Client: Which surface of the target does the binder cover?

Consultant: The target is the Holliday junction DNA helicase RuvB from Bacillales, possibly just one domain of it. The binder, a small helical protein, covers a largely nonpolar face made of an early helix, the loop after it, and a helical stretch further along the chain. Every structure and every verdict here is a model's prediction; no assay has measured binding.

Client: These are the two sequences to start from.
Target: MTEGLAREALTLLQVDPRGLDTIDQRLLTTIIASFRGGPVGLDTIAASIGEERETIEDMQEPYLLQIGFLQRTPRGRLVTDAAYEHLGLTKSE
Starting design: SRRRAILREAERILRDARRLAARVRGRVPPSMREAVSEIFQLGIEAIEFSLSVLREILDEDSEEAARLREYLLYRIRRTYEKLERVADLILRRL

The predicted pose of the binder on its target:
């Protein structure tokens, strides 16, 4: 298979072994990069990634909570160690 | 019950994904087979993981669990649709 065809196929597939889609990945990486992994409020997250709060609350958040990549606290949402490990990222100092 | 129907559908999709991968692998030249297998395995692994999560919550009675089961099936279907598009892309280039 040519490199170009393989790249087209991977772009079209856009899957992650834990089932993360592009919005899931943007949500987690934005919290990590812009908010040091949280805690951060859902409205702020939505604004930062350009998505509706309702969409995140109804679609991404329940899945990420269930698989242990996101956590709710009284002060907002936190990204978990499991998510850092999955994304190959390290916590900022 | 609806939760059992969701599980059966998700399991059928996984079988269909595996059959699709085998079909494409059988139609491409030997030089392409490893790459094709690796690409399809990414999609199959994503379906397998979502199915494992579905099984974890299968017996939960909350409305939240019911919605999440529907969403997991939706994600599984979307991944399979992407695998079909990948299959079409690869086979058209032969």
């Amino acid at each position: 298979m040519t490199e170009g065809l393989a790249r087209e196929a991977l772009t079209l597939l856009q899957v992650d072994p834990r089932g993360l889609d592009t919005i899931d990945q943007r949500l987690l990486t934005t919290i990590i990069a812009s908010f040091r992994g949280g805690p951060v409020g859902l409205d702020t997250i939505a604004a930062s990634i350009g998505e509706e709060r309702e969409t995140i609350e109804d679609m991404q958040e329940p899945y990420l909570l269930q698989i242990g990549f996101l956590q709710r606290t009284p002060r907002g949402r936190l990204v978990t160690d499991a998510a850092y490990e999955h994304l190959g990222l390290t916590k900022s100092e | 019950s609806r939760r059992r129907a969701i599980l059966r559908e998700a399991e059928r999709i996984l079988r269909d994904a595996r059959r699709l991968a085998a079909r494409v692998r059988g139609r491409v030249p030997p030089s392409m087979r490893e790459a094709v297998s690796e690409i399809f395995q990414l999609g199959i692994e994503a379906i397998e993981f979502s199915l494992s999560v579905l099984r974890e919550i299968l017996d939960e009675d909350s409305e939240e669990a019911a919605r999440l089961r529907e969403y997991l099936l939706y994600r599984i279907r979307r991944t399979y649709e992407k695998l079909e598009r990948v299959a079409d892309l690869i086979l058209r280039r032969l």
Which residues meet?

Consultant: The binder's helices 2 and 3 do the work. On helix 3, V86 and L89 cover the target's early helix (L5, A9, L12), R93 pairs with the target's E8, and Y71 and L72 reach the target's Y63. R75 makes a salt bridge with the target's D24 and its side chain hydrogen-bonds to the backbone of G19. On helix 2, F49 lies on the target's R18 and I67, and A46 on V15.

Client: Take F49H with T79I. F49 covers the target's R18 and I67; T79, on helix 3, only grazes V15. Is this mutant worse at binding than the working design?

Consultant: No, it is predicted to be equivalent, so the working design stays. H49 keeps R18 but loses I67, while I79 now covers V15. The likely reason is that a nonpolar gain offsets a nonpolar loss.

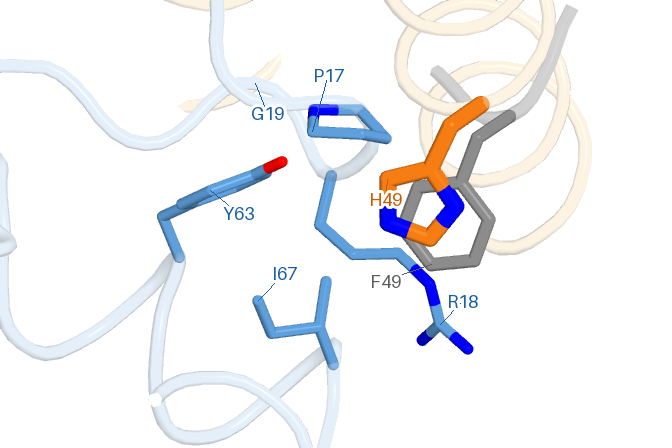
Close-up of F49H, old side chain gray, new one orange, with target residues P17, R18, G19, Y63 and I67 in blue. The close-ups each come from a single predicted structure, whose polar contacts are dashed; a bond that most other predictions lack is treated as absent in the text.

Client: Next, F49L, E56Q and Y71H together. F49 sits on R18 and I67, E56 grazes the target's Q66, and Y71 covers M59 and Y63. Does this reduce how well the binder holds onto the target?

Consultant: Yes, the hold is predicted to be far weaker, and the working design is kept. The model finds no binding arrangement it trusts, so there are no new contacts to read. Losing two aromatic side chains at once may be part of it, but the replacements can't be separated.

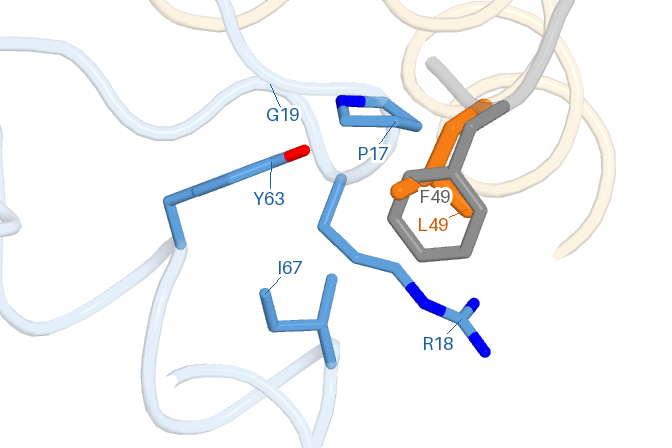
Close-up of F49L with target residues P17, R18, G19, Y63 and I67.

Client: Now R75V with L89K. R75 holds D24 and the backbone of G19 and lies on Y63; L89 nestles among the target's L5, E8, A9 and L12. Tell me if this pair compromises binding.

Consultant: Yes, binding is predicted to be badly compromised; the working design stands. Again no trustworthy arrangement emerges. Valine has no charge to offer D24, which probably hurts, though L89K may share the blame.

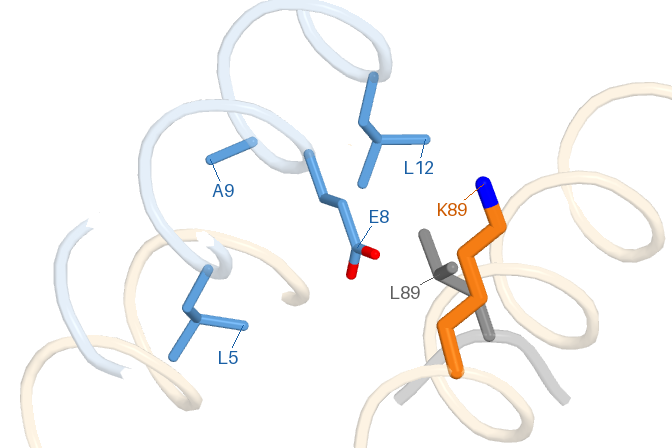
Close-up of L89K with target residues L5, E8, A9 and L12.

Client: L42K and A46P, both on helix 2. L42 lightly brushes L10, L13 and V15; A46 rests on V15. What's the binding verdict?

Consultant: Favorable: stronger binding is predicted, and both replacements are carried forward. K42 now lies along L10, P46 still rests on V15, and E56 gains a hydrogen bond to Q66. Perhaps lysine's long chain covers L10 while its charge stays in water, but the two replacements were not tested apart.

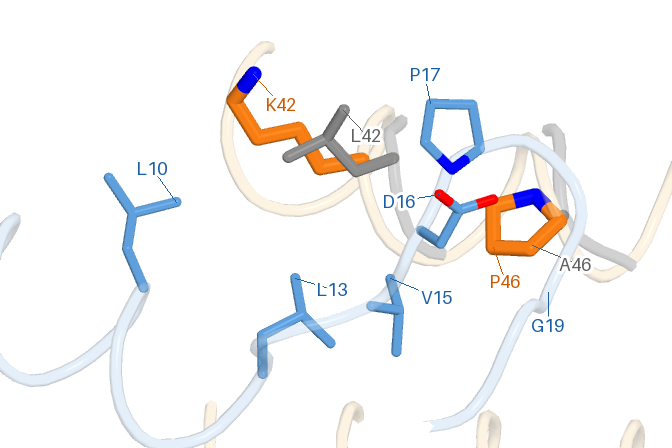
Close-up of L42K and A46P with target residues L10, L13, V15, D16, P17 and G19.

Client: M32V with R75W. M32, on helix 2, touches the target's M1; R75 still bridges to D24, bonds to the backbone of G19, and lies on G19 and Y63. Is this mutant worse than the working design?

Consultant: Yes, it is predicted to be far worse, and it is dropped. No dependable arrangement is found. Tryptophan is large and aromatic but uncharged, so it can't replace the salt bridge to D24; that is a plausible cause, not an isolated one.

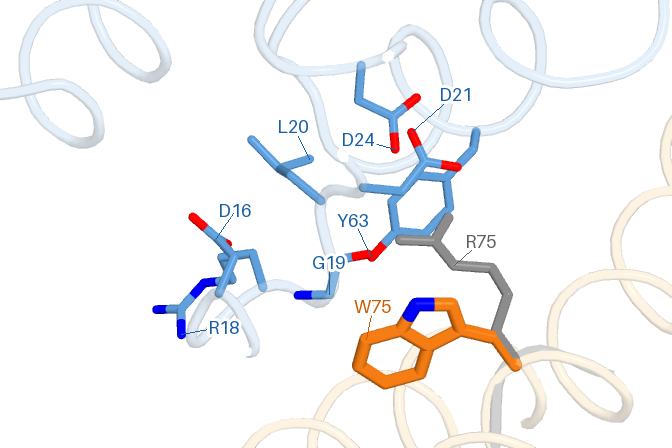
R75W laid onto the earlier design's pose, with target residues D16, R18, G19, L20, D21, D24 and Y63.

Client: V86I on its own. V86 sits on A9, L12 and L13. Does it reduce how well the binder holds onto the target?

Consultant: Yes, the hold is predicted to be weaker, so V86 stays. I86 meets the same three residues. K82 gains a hydrogen bond to the backbone of L13, while R85 loses L12. These contacts don't clearly explain the drop; the extra bulk may simply fit less well.

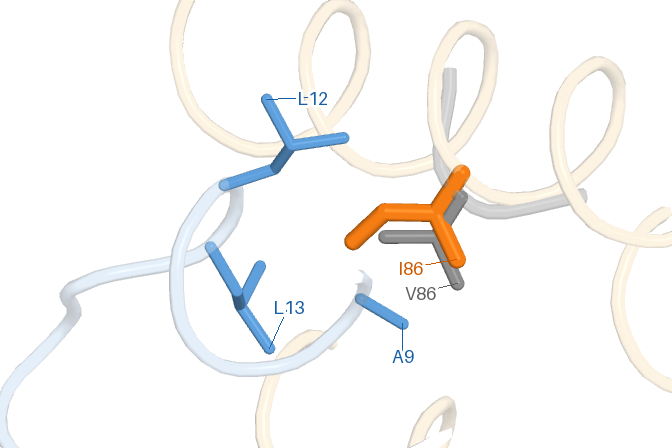
Close-up of V86I with target residues A9, L12 and L13.

Client: K42Y, P46L and K82Q. In the working design K42 covers L10, P46 covers V15, and K82, on helix 3, covers L13. Tell me if this trio compromises binding.

Consultant: Yes, severely, by prediction, and none of it is kept. Y42 only grazes L13, L46 moves to R18 and G19, and Q82 stays on L13. R75 gains a hydrogen bond to the backbone of R18, but I39 loses L10. Poorer cover of nonpolar L10 may be the cost, though no single replacement can be blamed.

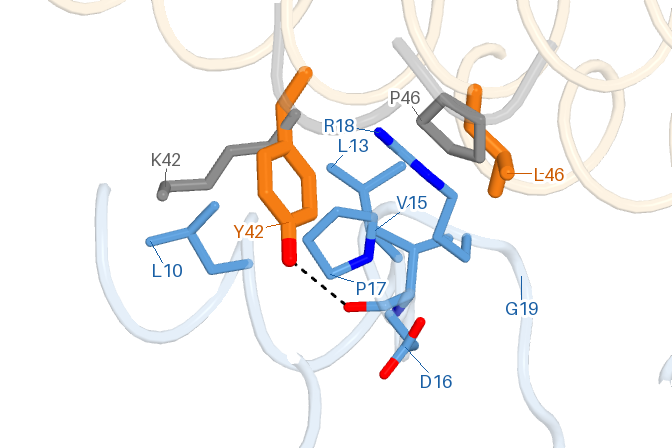
Close-up of K42Y and P46L with target residues L10, L13, V15, D16, P17, R18 and G19.

Client: S31T with A35V, near the start of helix 2. Neither old residue has a steady contact with the target. What's the verdict?

Consultant: Indifferent: no real change is predicted, and the working design stays as it is. T31 still finds no partner, and V35 merely brushes T2 and A6. So little new contact probably has little to give.

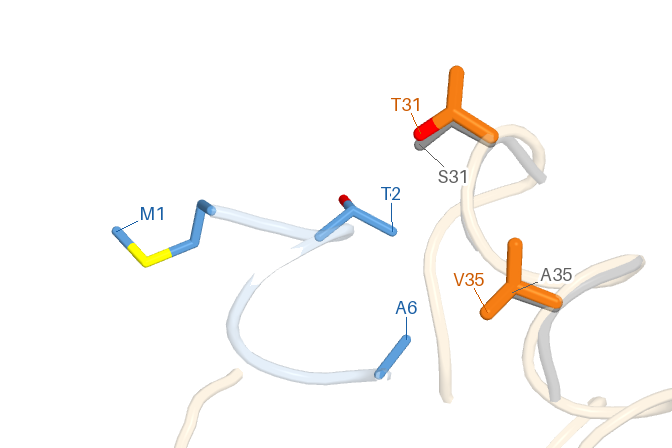
Close-up of S31T and A35V with target residues M1, T2 and A6.

Client: A35E alone, then, starting from the same alanine without a steady contact. Is this mutant worse than the working design?

Consultant: No, the two are predicted to be equivalent, and A35 remains. E35 now lies against M1. A charged residue gains little from a nonpolar partner, which may be why nothing changes.

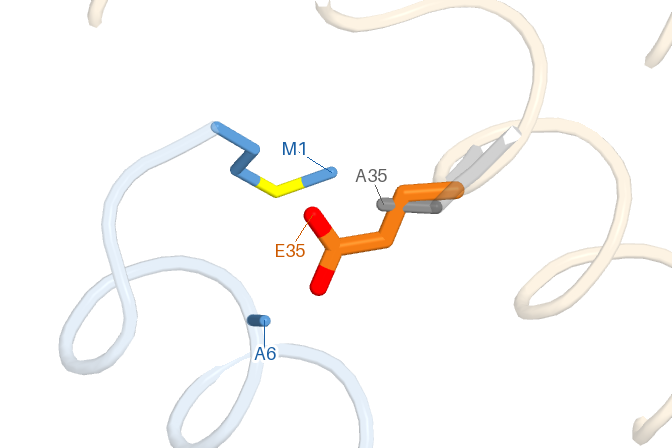
Close-up of A35E with target residues M1 and A6.

Client: P46Y with F49L. P46 rests on V15, and F49 on R18 and I67. Does this pair reduce how well the binder holds onto the target?

Consultant: Yes, the predicted loss of hold is large, and the pair is dropped. Y46 covers V15 and G19, but L49 keeps only R18, and R75 loses its salt bridge with D24. Losing that charge pairing is a likely contributor; which replacement causes it is unresolved.

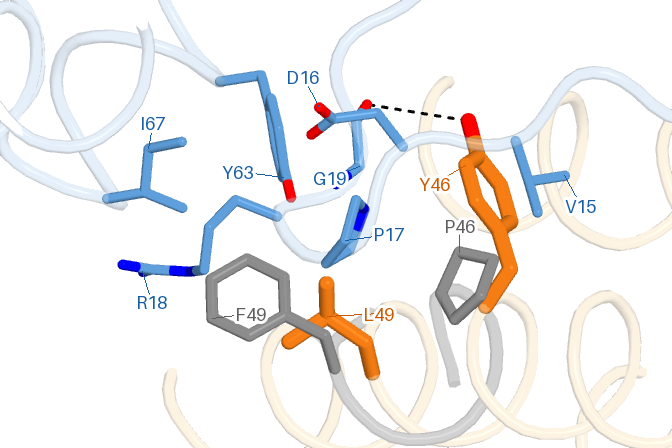
Close-up of P46Y and F49L with target residues V15, D16, P17, R18, G19, Y63 and I67.

Client: Y71L, alone. Y71 currently lies on the target's M59. Tell me if it compromises binding.

Consultant: It doesn't; it is predicted to strengthen binding greatly, and L71 is carried forward. L71 covers both M59 and P62. V53 now meets Q66, Y74 meets M59, and R75 also bonds to the backbone of M59. E56 loses its hydrogen bond to Q66, and L68 loses Y63. A fully nonpolar side chain probably suits the nonpolar M59 and P62 better than tyrosine with its hydroxyl.

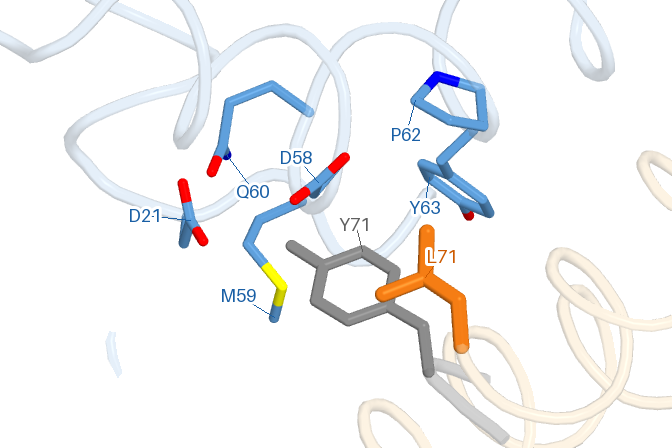
Close-up of Y71L with target residues D21, D58, M59, Q60, P62 and Y63.

Client: S50Q, T79I and R85E. S50 grazes Y63, T79 has no steady contact, and R85 lies on L12. What's the binding verdict?

Consultant: Favorable: stronger binding is predicted, and all three are carried forward. Q50 covers Y63, I79 covers V15, and E85 only grazes L12. V53 loses Q66, and R78 loses a salt bridge with D21. The larger side chains at 50 and 79 plausibly help by covering more, but the credit can't be divided.

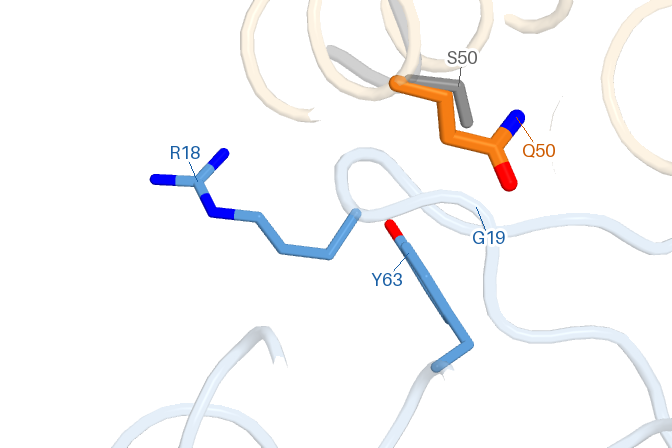
Close-up of S50Q with target residues R18, G19 and Y63.

Client: R75G, E85Y and L89F. R75 holds D24 and the backbone of G19 and M59, and lies on Y63. E85 grazes L12; L89 covers L5, E8, A9 and L12. Is this mutant worse than the working design?

Consultant: Yes, far worse by prediction, so it is set aside. No credible arrangement appears. Glycine has no side chain to reach D24, a probable weakness, but the other two replacements may matter as well.

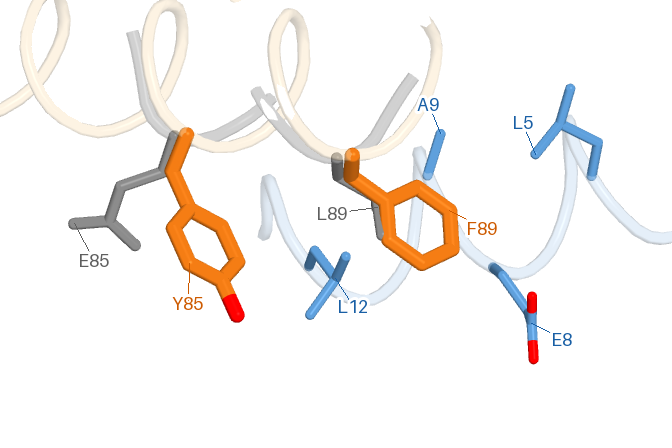
Close-up of E85Y and L89F with target residues L5, E8, A9 and L12.

Client: F49Y, L68I and L89R. F49 covers R18 and I67, L68 covers P62 and Q66, and L89 sits among L5, E8, A9 and L12. Does this trio reduce the binder's hold?

Consultant: No, the hold is predicted to be unaffected, and the working design stays. Y49 keeps both partners, I68 keeps only Q66, and V53 gains I67. R89 gives up L5 and A9 but keeps L12 and forms a salt bridge with E8. That opposite-charge pairing may repay the lost nonpolar contact.

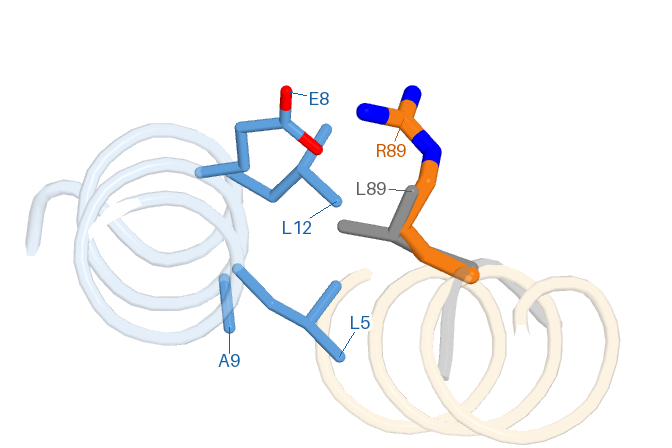
Close-up of L89R with target residues L5, E8, A9 and L12.

Client: S31D alone. S31 just grazes M1. Tell me if it compromises binding.

Consultant: No, binding is predicted to stay intact, with no gain to carry forward. D31 grazes M1 just as serine does. With so little contact either way, the side chain probably matters little.

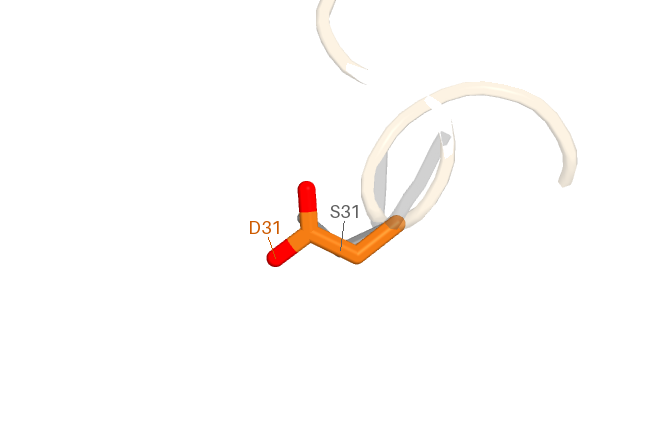
Close-up of S31D, with no target residue close enough to be drawn.

Client: I79L with E85R. I79 covers V15, and E85 grazes L12. What's the verdict?

Consultant: Indifferent: no real change is predicted, and I79 and E85 stay. L79 only grazes G19, while R85 lies on L12. K42 moves from L10 to V15, P46 loses V15 and P17, and Q50 gains hydrogen bonds to Y63 and the backbone of R18. Gains and losses seem to balance.

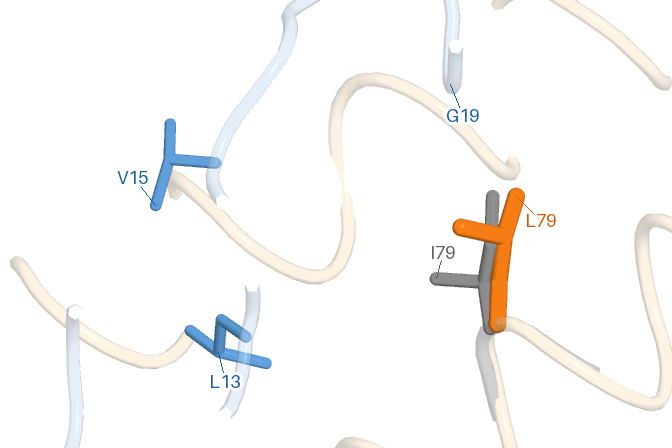
Close-up of I79L with target residues L13, V15 and G19.

Client: K82S alone. K82 lies on L13 and its side chain bonds to that residue's backbone. Is this mutant worse than the working design?

Consultant: No, it is predicted to be equivalent, and K82 stays. S82 still touches L13 and bonds to the backbone of L12 instead, while I57 gains Q66. Both side chains are polar enough to hydrogen-bond, which may be why the swap is neutral.

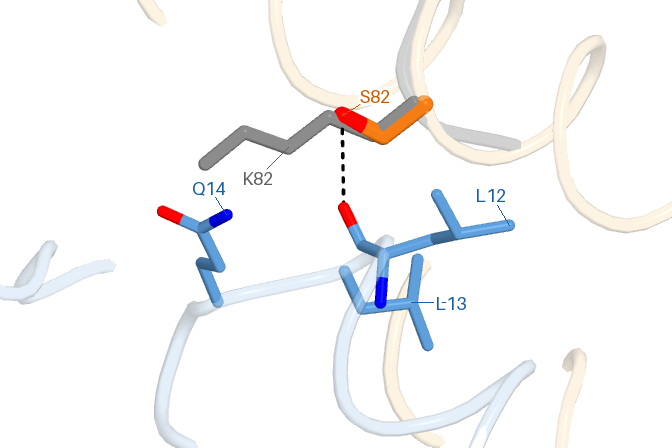
Close-up of K82S with target residues L12, L13 and Q14.

Client: F49H with L71Y. F49 covers R18 and I67; L71 covers M59 and P62. Does this reduce how well the binder holds onto the target?

Consultant: Yes, a large loss of hold is predicted, and both are rejected. H49 keeps only R18. Y71 stays on M59 and hydrogen-bonds to D21 and Q60, but loses P62. V53 gains Y63, and both E56 and I57 gain Q66; Y74 loses M59, and R75 loses the backbone of M59. The new polar contacts apparently don't repay the lost nonpolar cover.

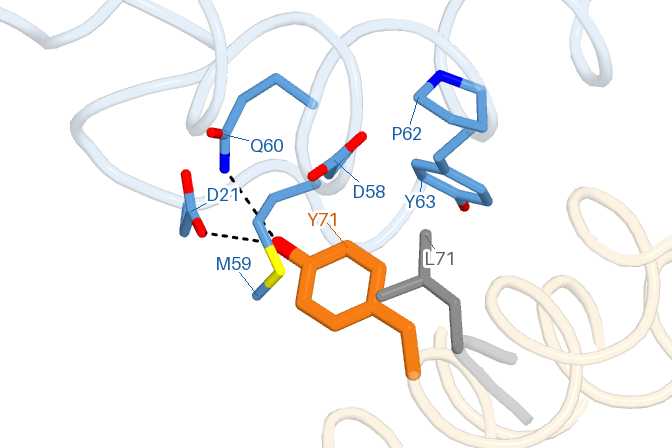
Close-up of L71Y with target residues D21, D58, M59, Q60, P62 and Y63.

Client: I57R, L71K and K82Y. I57 grazes Q66, L71 covers M59 and P62, and K82 touches L13 and bonds to its backbone. Tell me if this compromises binding.

Consultant: Yes, binding is predicted to be heavily compromised, and the working design is unchanged. R57 covers and hydrogen-bonds to Q66, and Q50 bonds to Y63. But K71 loses P62, Y82 keeps L13 without the backbone bond, and V86 loses L12. A charged lysine suits nonpolar M59 and P62 poorly, a likely but not isolated cause.

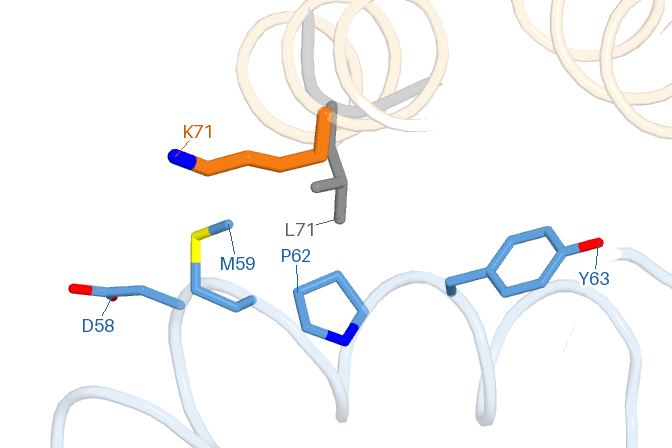
Close-up of L71K with target residues D58, M59, P62 and Y63.

Client: Which design comes out best overall?

Consultant: The one carrying L42K, A46P, S50Q, Y71L, T79I and R85E. It is predicted to bind far better than the starting design, in a confidently modelled complex.
Final design: SRRRAILREAERILRDARRLAARVRGRVPPSMREAVSEIFQKGIEPIEFQLSVLREILDEDSEEAARLRELLLYRIRRIYEKLEEVADLILRRL

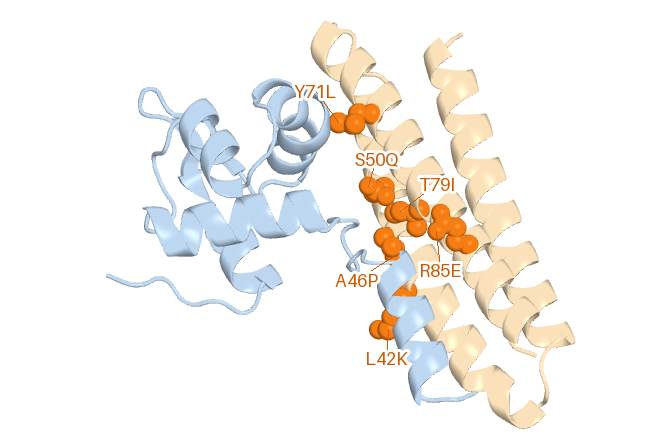
The whole final complex, target pale blue and binder pale orange, with side chains that differ from the start as orange spheres.

Client: So what does this target want from a binder?

Consultant: The predictions favor a nonpolar side chain at 71, against M59 and P62. Leucine there gives the clearest gain, seen on its own; histidine, tyrosine and lysine all appear in mutants that fare far worse, though always with other replacements.

They also favor keeping arginine at 75, for D24 and the backbone of G19. Valine, tryptophan and glycine each coincide with a collapse, never alone. At 86, valine is preferred to isoleucine, a direct comparison.

Position 49 seems to want an aromatic residue on R18 and I67: tyrosine is tolerated, histidine has mixed results, and leucine appears only in failures, always in company. At 89, leucine covers the early helix well; arginine is tolerated, probably through E8, while lysine and phenylalanine appear only in failed combinations.

Lysine at 42 and proline at 46 are favored as a pair, as is the trio of glutamine at 50, isoleucine at 79 and glutamate at 85. Positions 31 and 35 are permissive, and 82 accepts serine. What to avoid, above all, is trading nonpolar cover of M59 and P62, or the charge facing D24, for new contacts elsewhere.